# A Nanobody Against LSm6, Mutant by Mutant

Our starting design was a 123-residue nanobody seated against the strands and neighbouring loops of the U6 snRNA-associated Sm-like protein LSm6.

Here is the target: MSRKEPLSQFIQQIHGRPVVVKLNSGVDYRGVLACLDGYMNIALEQTEEYVNGQLKEKYGDAFLRGNNVLYISSQKRRYN

And here is the starting binder: DVQLVESGGGLVQPGGSLRLSCAASGFTFSSSDMGWFRQAPGKEREFIGAITGGNSKPFYAISEKGRFTISRDNSKNTLYLQMNSLRPEDTAVYYCAKGINSSVIARGIFVYWGQGTLVTVSS

Computed backbone of the complex, before any changes:
């Protein structure tokens, strides 16, 4: 077994970076990834809630329950 | 009526340990998200971490360095905070809080609070 675990490596690469977290409800959260565990529980900083593409709330520090998470993706916040 | 009573605070030397308790009544404790916060003089309340209702999954603020452990005993309606390797900057009033039901756990969902228990870490 000479290969690194792909998921572990991805999580390490995105730690401290901007991410989008989509919940099963369809709501998106954008923020800086602070913590992610093996059950998809997620801590974010500078967290913004988006519903139907519209900013609804700014939470600062927030936690999202892993069982509500559909996916996590990286975000590049500097492009236009 | 929701009641939360923190205990276990006191004076402790740097490097020491302390276990805080929060006795809860007036609601279904086992299904409720619970959190710990602290407030040092002149500072905003700081989120320490939370533990989910149902499956009792703890989760910690980013600034947490692994020195604190949140647990709960649903048979005693009690929330715990184990604090190790205490430092003078941990001096604060520590608060137990109960959240409302929400898909996001953030400082704004914790609307029921105890009176707090003072922890002083001596220099």
């Amino acid at each position: 077994m000479s290969r690194k675990e792909p998921l572990s490596q991805f999580i390490q690469q995105i730690h401290g970076r901007p991410v989008v977290v989509k919940l099963n409800s369809g709501v998106d959260y954008r923020g800086v990834l602070a913590c992610l565990d093996g059950y998809m529980n997620i801590a974010l900083e500078q967290t913004e809630e988006y519903v139907n593409g519209q900013l609804k709330e700014k939470y600062g520090d927030a936690f999202l329950r892993g069982n509500n998470v559909l996916y996590i993706s990286s975000q590049k916040r500097r492009y236009n | 009526d929701v009641q939360l009573v923190e205990s276990g605070g006191g004076l402790v030397q740097p490097g020491g340990s302390l276990r805080l308790s929060c006795a809860a009544s007036g609601f279904t404790f086992s299904s409720s998200d619970m959190g710990w916060f602290r407030q040092a003089p002149g500072k905003e309340r700081e989120f320490i971490g939370a533990i989910t209702g149902g499956n009792s999954k703890p989760f910690y603020a980013i600034s947490e360095k692994g020195r604190f452990t949140i647990s709960r005993d649903n048979s005693k309606n009690t929330l715990y905070l184990q604090m190790n390797s205490l430092r003078p900057e941990d001096t604060a009033v520590y608060y137990c809080a109960k959240g409302i039901n929400s898909s996001v756990i953030a400082r704004g969902i914790f609307v029921y609070w105890g009176q707090g228990t003072l922890v002083t870490v001596s220099s």

Numbering runs sequentially along each chain and follows no antibody scheme. Every structure and binding effect here was predicted by computer, and none was measured in a laboratory.

In the binder's CDR3, V104 rested on target Y29, Y59 and L64, and A106 on target Y59 and A62. Between them, binder I105 lay against target F63, their backbones joined by a hydrogen bond. From CDR1, D33 formed a salt bridge with target R65. From CDR2, F59 met target A43 and F63, while framework I62 touched target A34.

We will compare each mutant with the parent sequence, meaning the best design up to that point.

## 1. S103->Q

We begin in CDR3, where glutamine replaced S103, a residue that only grazed target L23, Y29, L64, R65 and N68. After this replacement, the binder was predicted to hold the target more tightly than the parent sequence did. Q103 settled against target L23 and hydrogen-bonded to target S25, probably because the longer side chain brought a polar group within reach. It was carried forward.

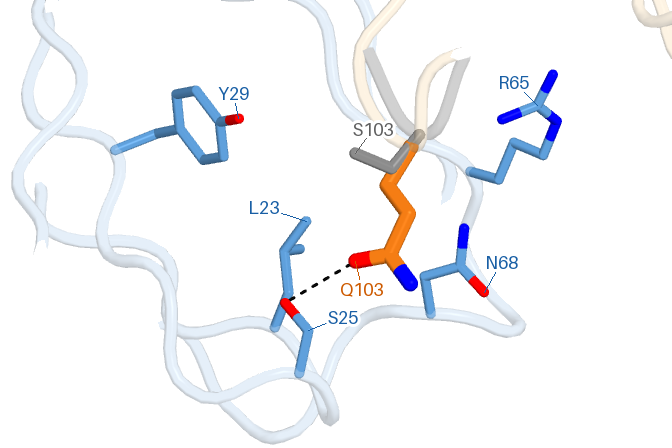
S103->Q near target L23, S25, Y29, R65 and N68, with the old side chain gray, the new one orange and target residues blue. These views use one predicted model apiece and draw its polar contacts as dashes; the text follows the consensus of the predictions, so the two can differ.

## 2. I109->W

Further along CDR3, I109, which had no lasting contact with the target, became tryptophan. Given that change, the mutant was expected to fall far short of the parent sequence in binding. No reliable bound arrangement emerged, so contacts cannot explain the loss, though the bulky ring may have disturbed the loop. Isoleucine stayed.

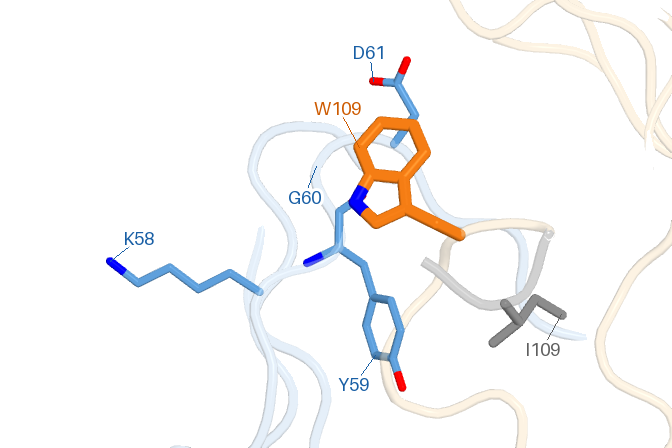
I109->W, overlaid on the parent's pose, near target K58, Y59, G60 and D61.

## 3. D33->N

Now to CDR1, where asparagine replaced D33, the salt-bridge partner of target R65. The prediction was that this would render the binder far less potent at binding than the parent sequence. The complex could not be modelled with confidence. Asparagine is nearly the size of aspartate but neutral, which points to the missing charge as the cause. Aspartate was retained.

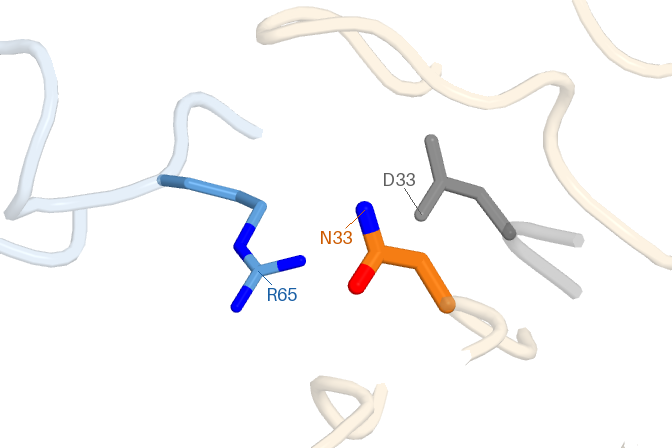
D33->N beside target R65.

## 4. G108->S

Back in CDR3, serine replaced G108, which made no consistent target contact. The computed binding, against that of the parent sequence: much stronger. Yet S108 only brushed target Y59, and binder I62 lost its contact with target A34. That hardly explains the gain, but serine is less flexible than glycine and may have steadied the loop. S108 joined Q103 in the parent sequence.

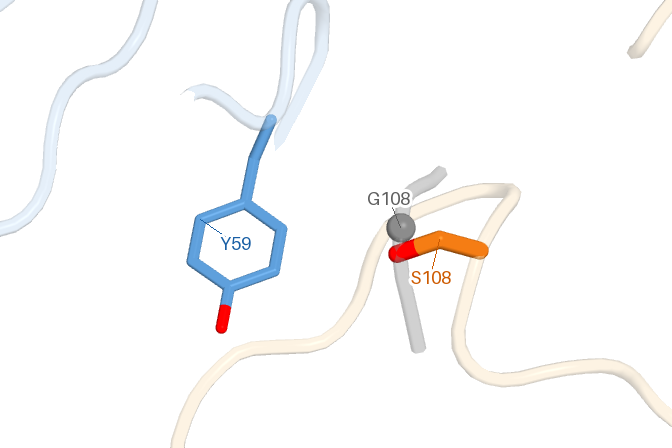
G108->S beside target Y59.

## 5. K57->N

In CDR2, K57 formed a salt bridge with target D37 and leaned on target F63. When asparagine took its place, predicted binding persisted about unchanged from the parent sequence. N57 kept the contact with target F63 but lost the bridge. That charge pair apparently added little, as often happens when water competes for both partners. Lysine remained in the parent.

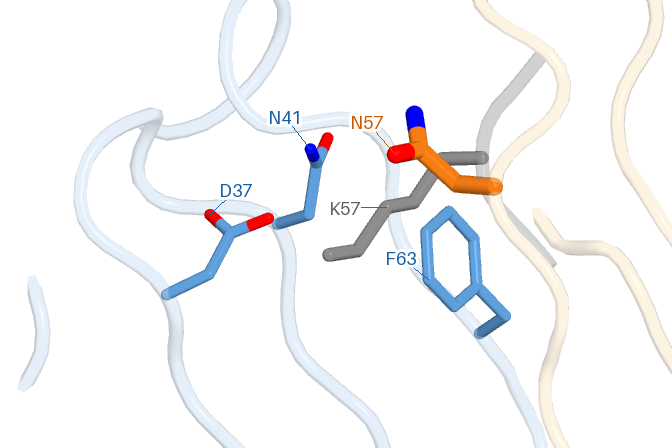
K57->N near target D37, N41 and F63.

## 6. T52->I

Also in CDR2, T52 lay against target F63. After its replacement with isoleucine, the modelled binder held the target far more loosely than the parent sequence did. I52 still met the same residue, so the contacts leave the result unexplained. Perhaps threonine's hydroxyl mattered, or the extra bulk fitted poorly. The mutant was set aside.

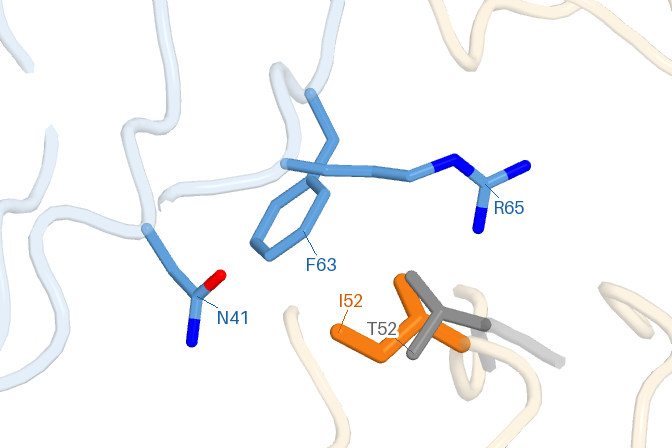
T52->I near target N41, F63 and R65.

## 7. D33->E

Here binder D33, paired with target R65, became glutamate, which has the same charge on a longer arm. With this replacement, the mutant was expected to trail the parent sequence in binding. The salt bridge survived, but its surroundings shifted. Target R65 gained packing from binder T52 and a backbone hydrogen bond from binder G53, while losing one from binder S102. This suggests that reach mattered along with charge, and D33 stayed.

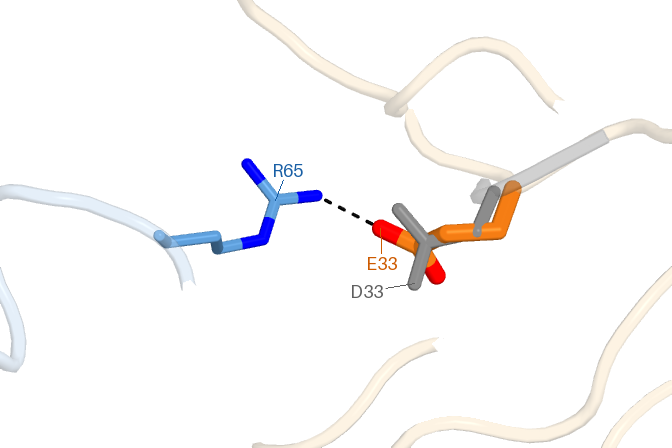
D33->E beside target R65.

## 8. N55->T, K57->L and V104->L

Three replacements came together: threonine for N55 and leucine for K57 in CDR2, and leucine for V104 in CDR3. N55 had skimmed target N41, K57 had engaged target D37 and F63, and V104 had rested on target Y29, Y59 and L64. Together, the changes were predicted to make the binder less potent at binding than the parent sequence.

T55 had no stable contact, L57 only grazed target N41, and L104 added target A62 to valine's partners. Lost packing on target F63 or crowding around L104 could have been responsible, but we cannot separate the effects. None was kept.

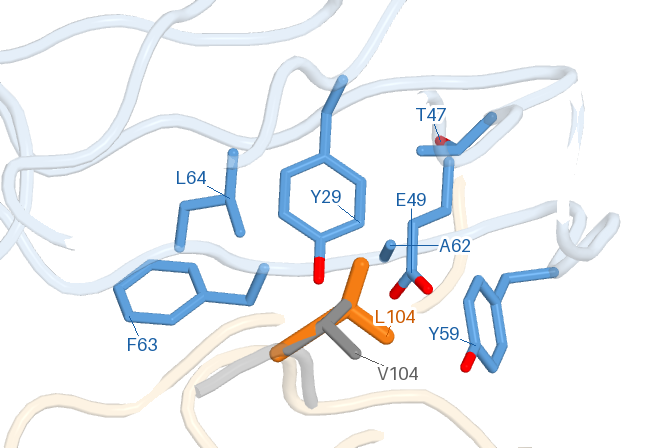
V104->L among target Y29, Y59, A62 and L64.

## 9. D33->R, N55->G and K57->H

This mutant put arginine at binder D33, glycine at N55 and histidine at K57. The old residues had, respectively, paired with target R65, brushed target N41, and engaged target D37 and F63. Predicted binding versus the parent sequence: far weaker. No dependable placement was found. Arginine facing target R65 would plausibly be repelled, although the other replacements may have contributed. The parent stood.

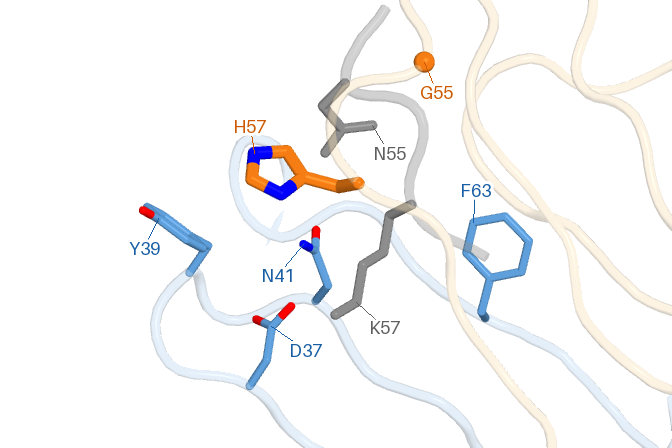
K57->H and N55->G near target D37, Y39, N41 and F63.

## 10. I105->M

In CDR3, I105 held target F63 through both packing and a hydrogen bond between backbones. When methionine was put there, the grip was expected to weaken sharply relative to the parent sequence. The bound geometry became uncertain. Isoleucine branches close to the backbone and favors an extended chain, so flexible methionine may have supported that pairing less well. I105 was retained.

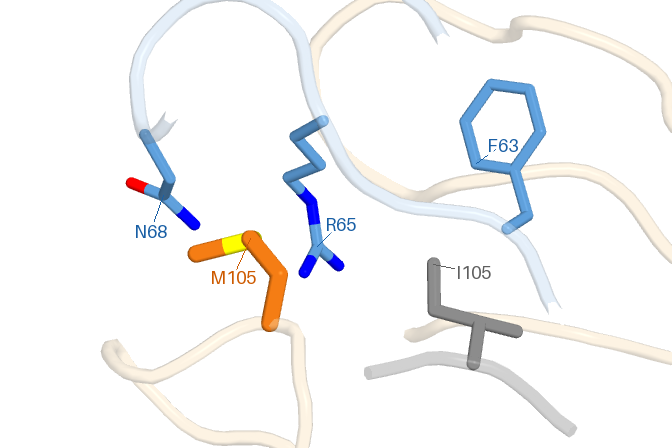
I105->M, overlaid on the parent's pose, near target F63, R65 and N68.

## 11. S32->Y, K57->V and G99->S

Here each CDR changed: S32 became tyrosine, K57 valine and G99 serine. Of these, only K57 had steady partners, target D37 and F63. After the replacements, the binder was computed to hold on much more loosely than the parent sequence. V57 made only glancing contact with target N41 and F63, while binder Y32 and S99 found no regular partners. Poorer packing or altered loop shapes might explain it, but no single replacement can be blamed. All were dropped.

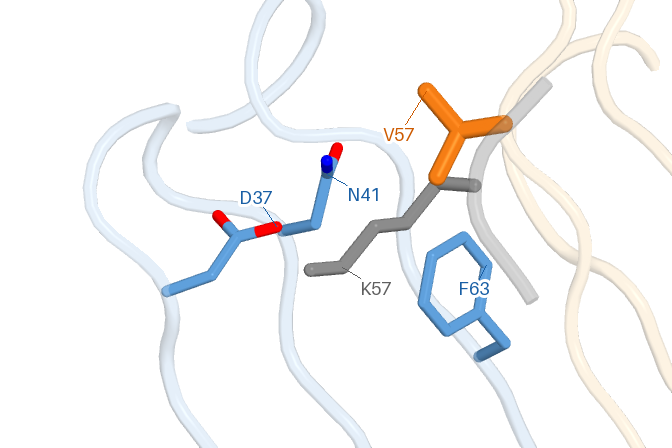
K57->V near target D37, N41 and F63.

## 12. D33->Y

Next, tyrosine replaced binder D33, opposite its salt-bridge partner, target R65. Given this replacement, the mutant was expected to bind far less well than the parent sequence, and its position on the target was unresolved. An aromatic ring can stack against arginine, but here that apparently could not substitute for a compact negative charge. The parent was unchanged.

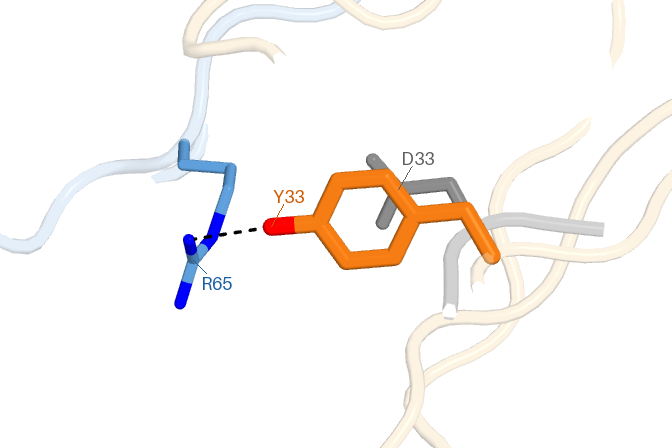
D33->Y beside target R65.

## 13. D33->A

Alanine then trimmed binder D33 to a methyl group, removing the carboxylate that met target R65. Modelling suggested this would leave the binder much less potent at binding than the parent sequence. There was no trustworthy complex to inspect. With small, similar-sized and large neutral residues all faring badly, lost charge was the likeliest common cause. D33 stayed.

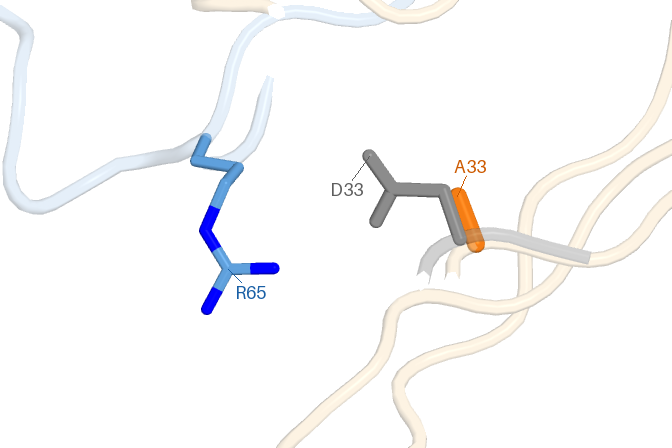
D33->A beside target R65.

## 14. A106->L

In CDR3, leucine replaced A106, whose methyl group sat against target Y59 and A62. Expected binding, compared with the parent sequence: much weaker. The binder could not be placed reliably. A reasonable inference is that alanine already filled the available space, and leucine pushed the loop away. Alanine was kept.

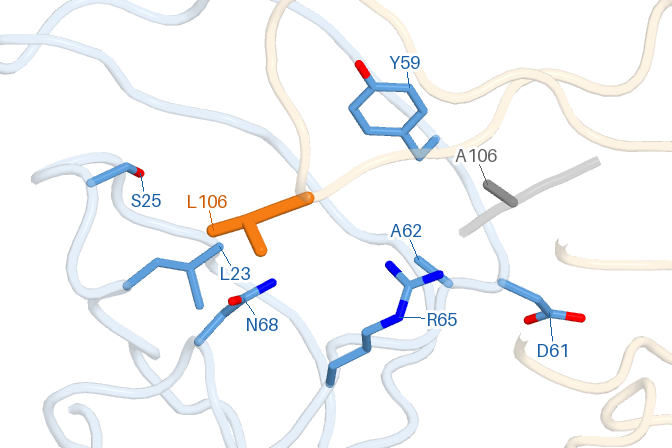
A106->L, overlaid on the parent's pose, with target residues including Y59, D61 and A62.

## 15. G53->M, K57->I and R107->E

In CDR2, G53 became methionine and K57 isoleucine, while in CDR3, R107 became glutamate. G53 had lightly touched target R65, K57 had engaged target D37 and F63, and R107 had skimmed target D61. When these replacements were applied, binding was predicted to strengthen over the parent sequence.

M53 and E107 still only brushed the same partners, and I57 packed against target F63 without the salt bridge. The contacts offer no clear explanation. Isoleucine may have suited the aromatic surface, but the credit belongs to the group, and all three were carried forward.

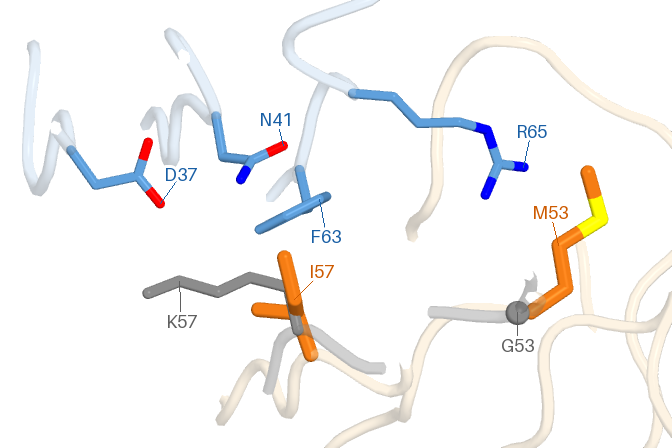
K57->I and G53->M near target D37, N41, F63 and R65.

## 16. Q103->D

In this parent, binder Q103 lay against target L23 and hydrogen-bonded to target S25 and Y29. After its replacement with aspartate, the binder was predicted to hold on about as tightly as the parent sequence. D103 made only faint contacts with target L23, S25, F63, L64, R65 and N68. Attraction to target R65 may have offset the lost hydrogen bonds. Glutamine was retained.

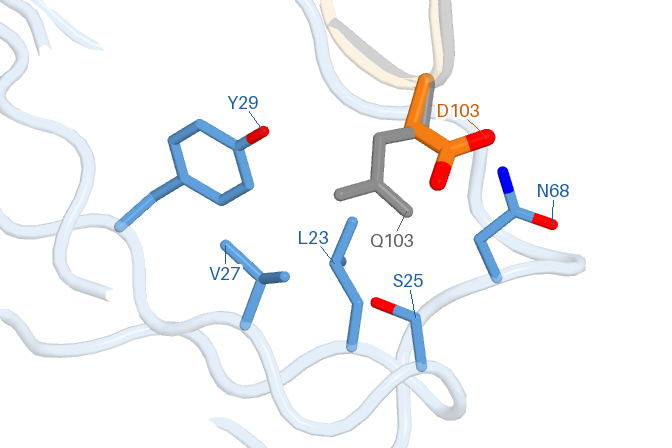
Q103->D near target L23, S25, V27, Y29 and N68.

## What this target wants from a binder

The best design overall was mutant 15, carrying G53->M, K57->I, S103->Q, R107->E and G108->S. Its predicted binding far exceeded that of the start, and its interface was modelled with confidence.

Here is its sequence: DVQLVESGGGLVQPGGSLRLSCAASGFTFSSSDMGWFRQAPGKEREFIGAITMGNSIPFYAISEKGRFTISRDNSKNTLYLQMNSLRPEDTAVYYCAKGINSQVIAESIFVYWGQGTLVTVSS

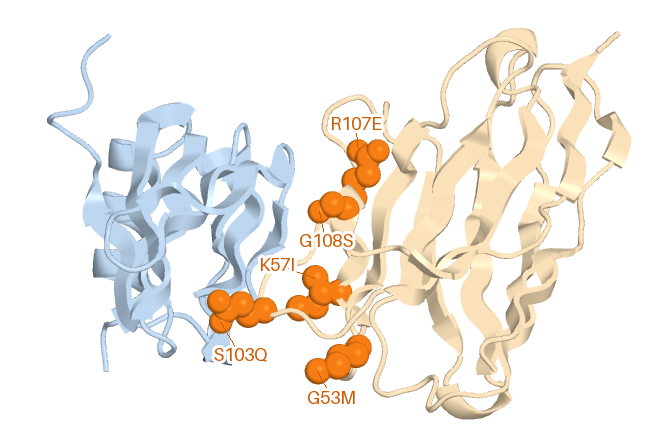
The whole final complex, with the target pale blue, the binder pale orange and side chains that differ from the start as orange spheres.

So what did the predictions favor? First, a short acidic side chain at binder position 33, facing target R65, which also received a backbone hydrogen bond from binder S102. Even glutamate fell short there. Second, they favored a closely fitted hydrophobic stretch in CDR3: V104 on target Y29, Y59 and L64, branched I105 paired with target F63, and small A106 against target Y59 and A62.

Third, they favored packing around target F63, supplied by binder T52, I57 and F59, whereas the salt bridge to target D37 appeared dispensable. Framework I62 extended the final interface to target E45 and D61. In CDR3, serine was much preferred to glycine at 108, and glutamine to serine at 103, where aspartate did about as well as glutamine.

The predictions argued against neutralizing binder D33, putting isoleucine at 52 or methionine at 105, and adding bulk at 106 or 109. Positions 108 and 109 also showed that a residue with little direct contact could change predicted binding greatly, so the rest of the loop deserves as much care as the side chains touching the target.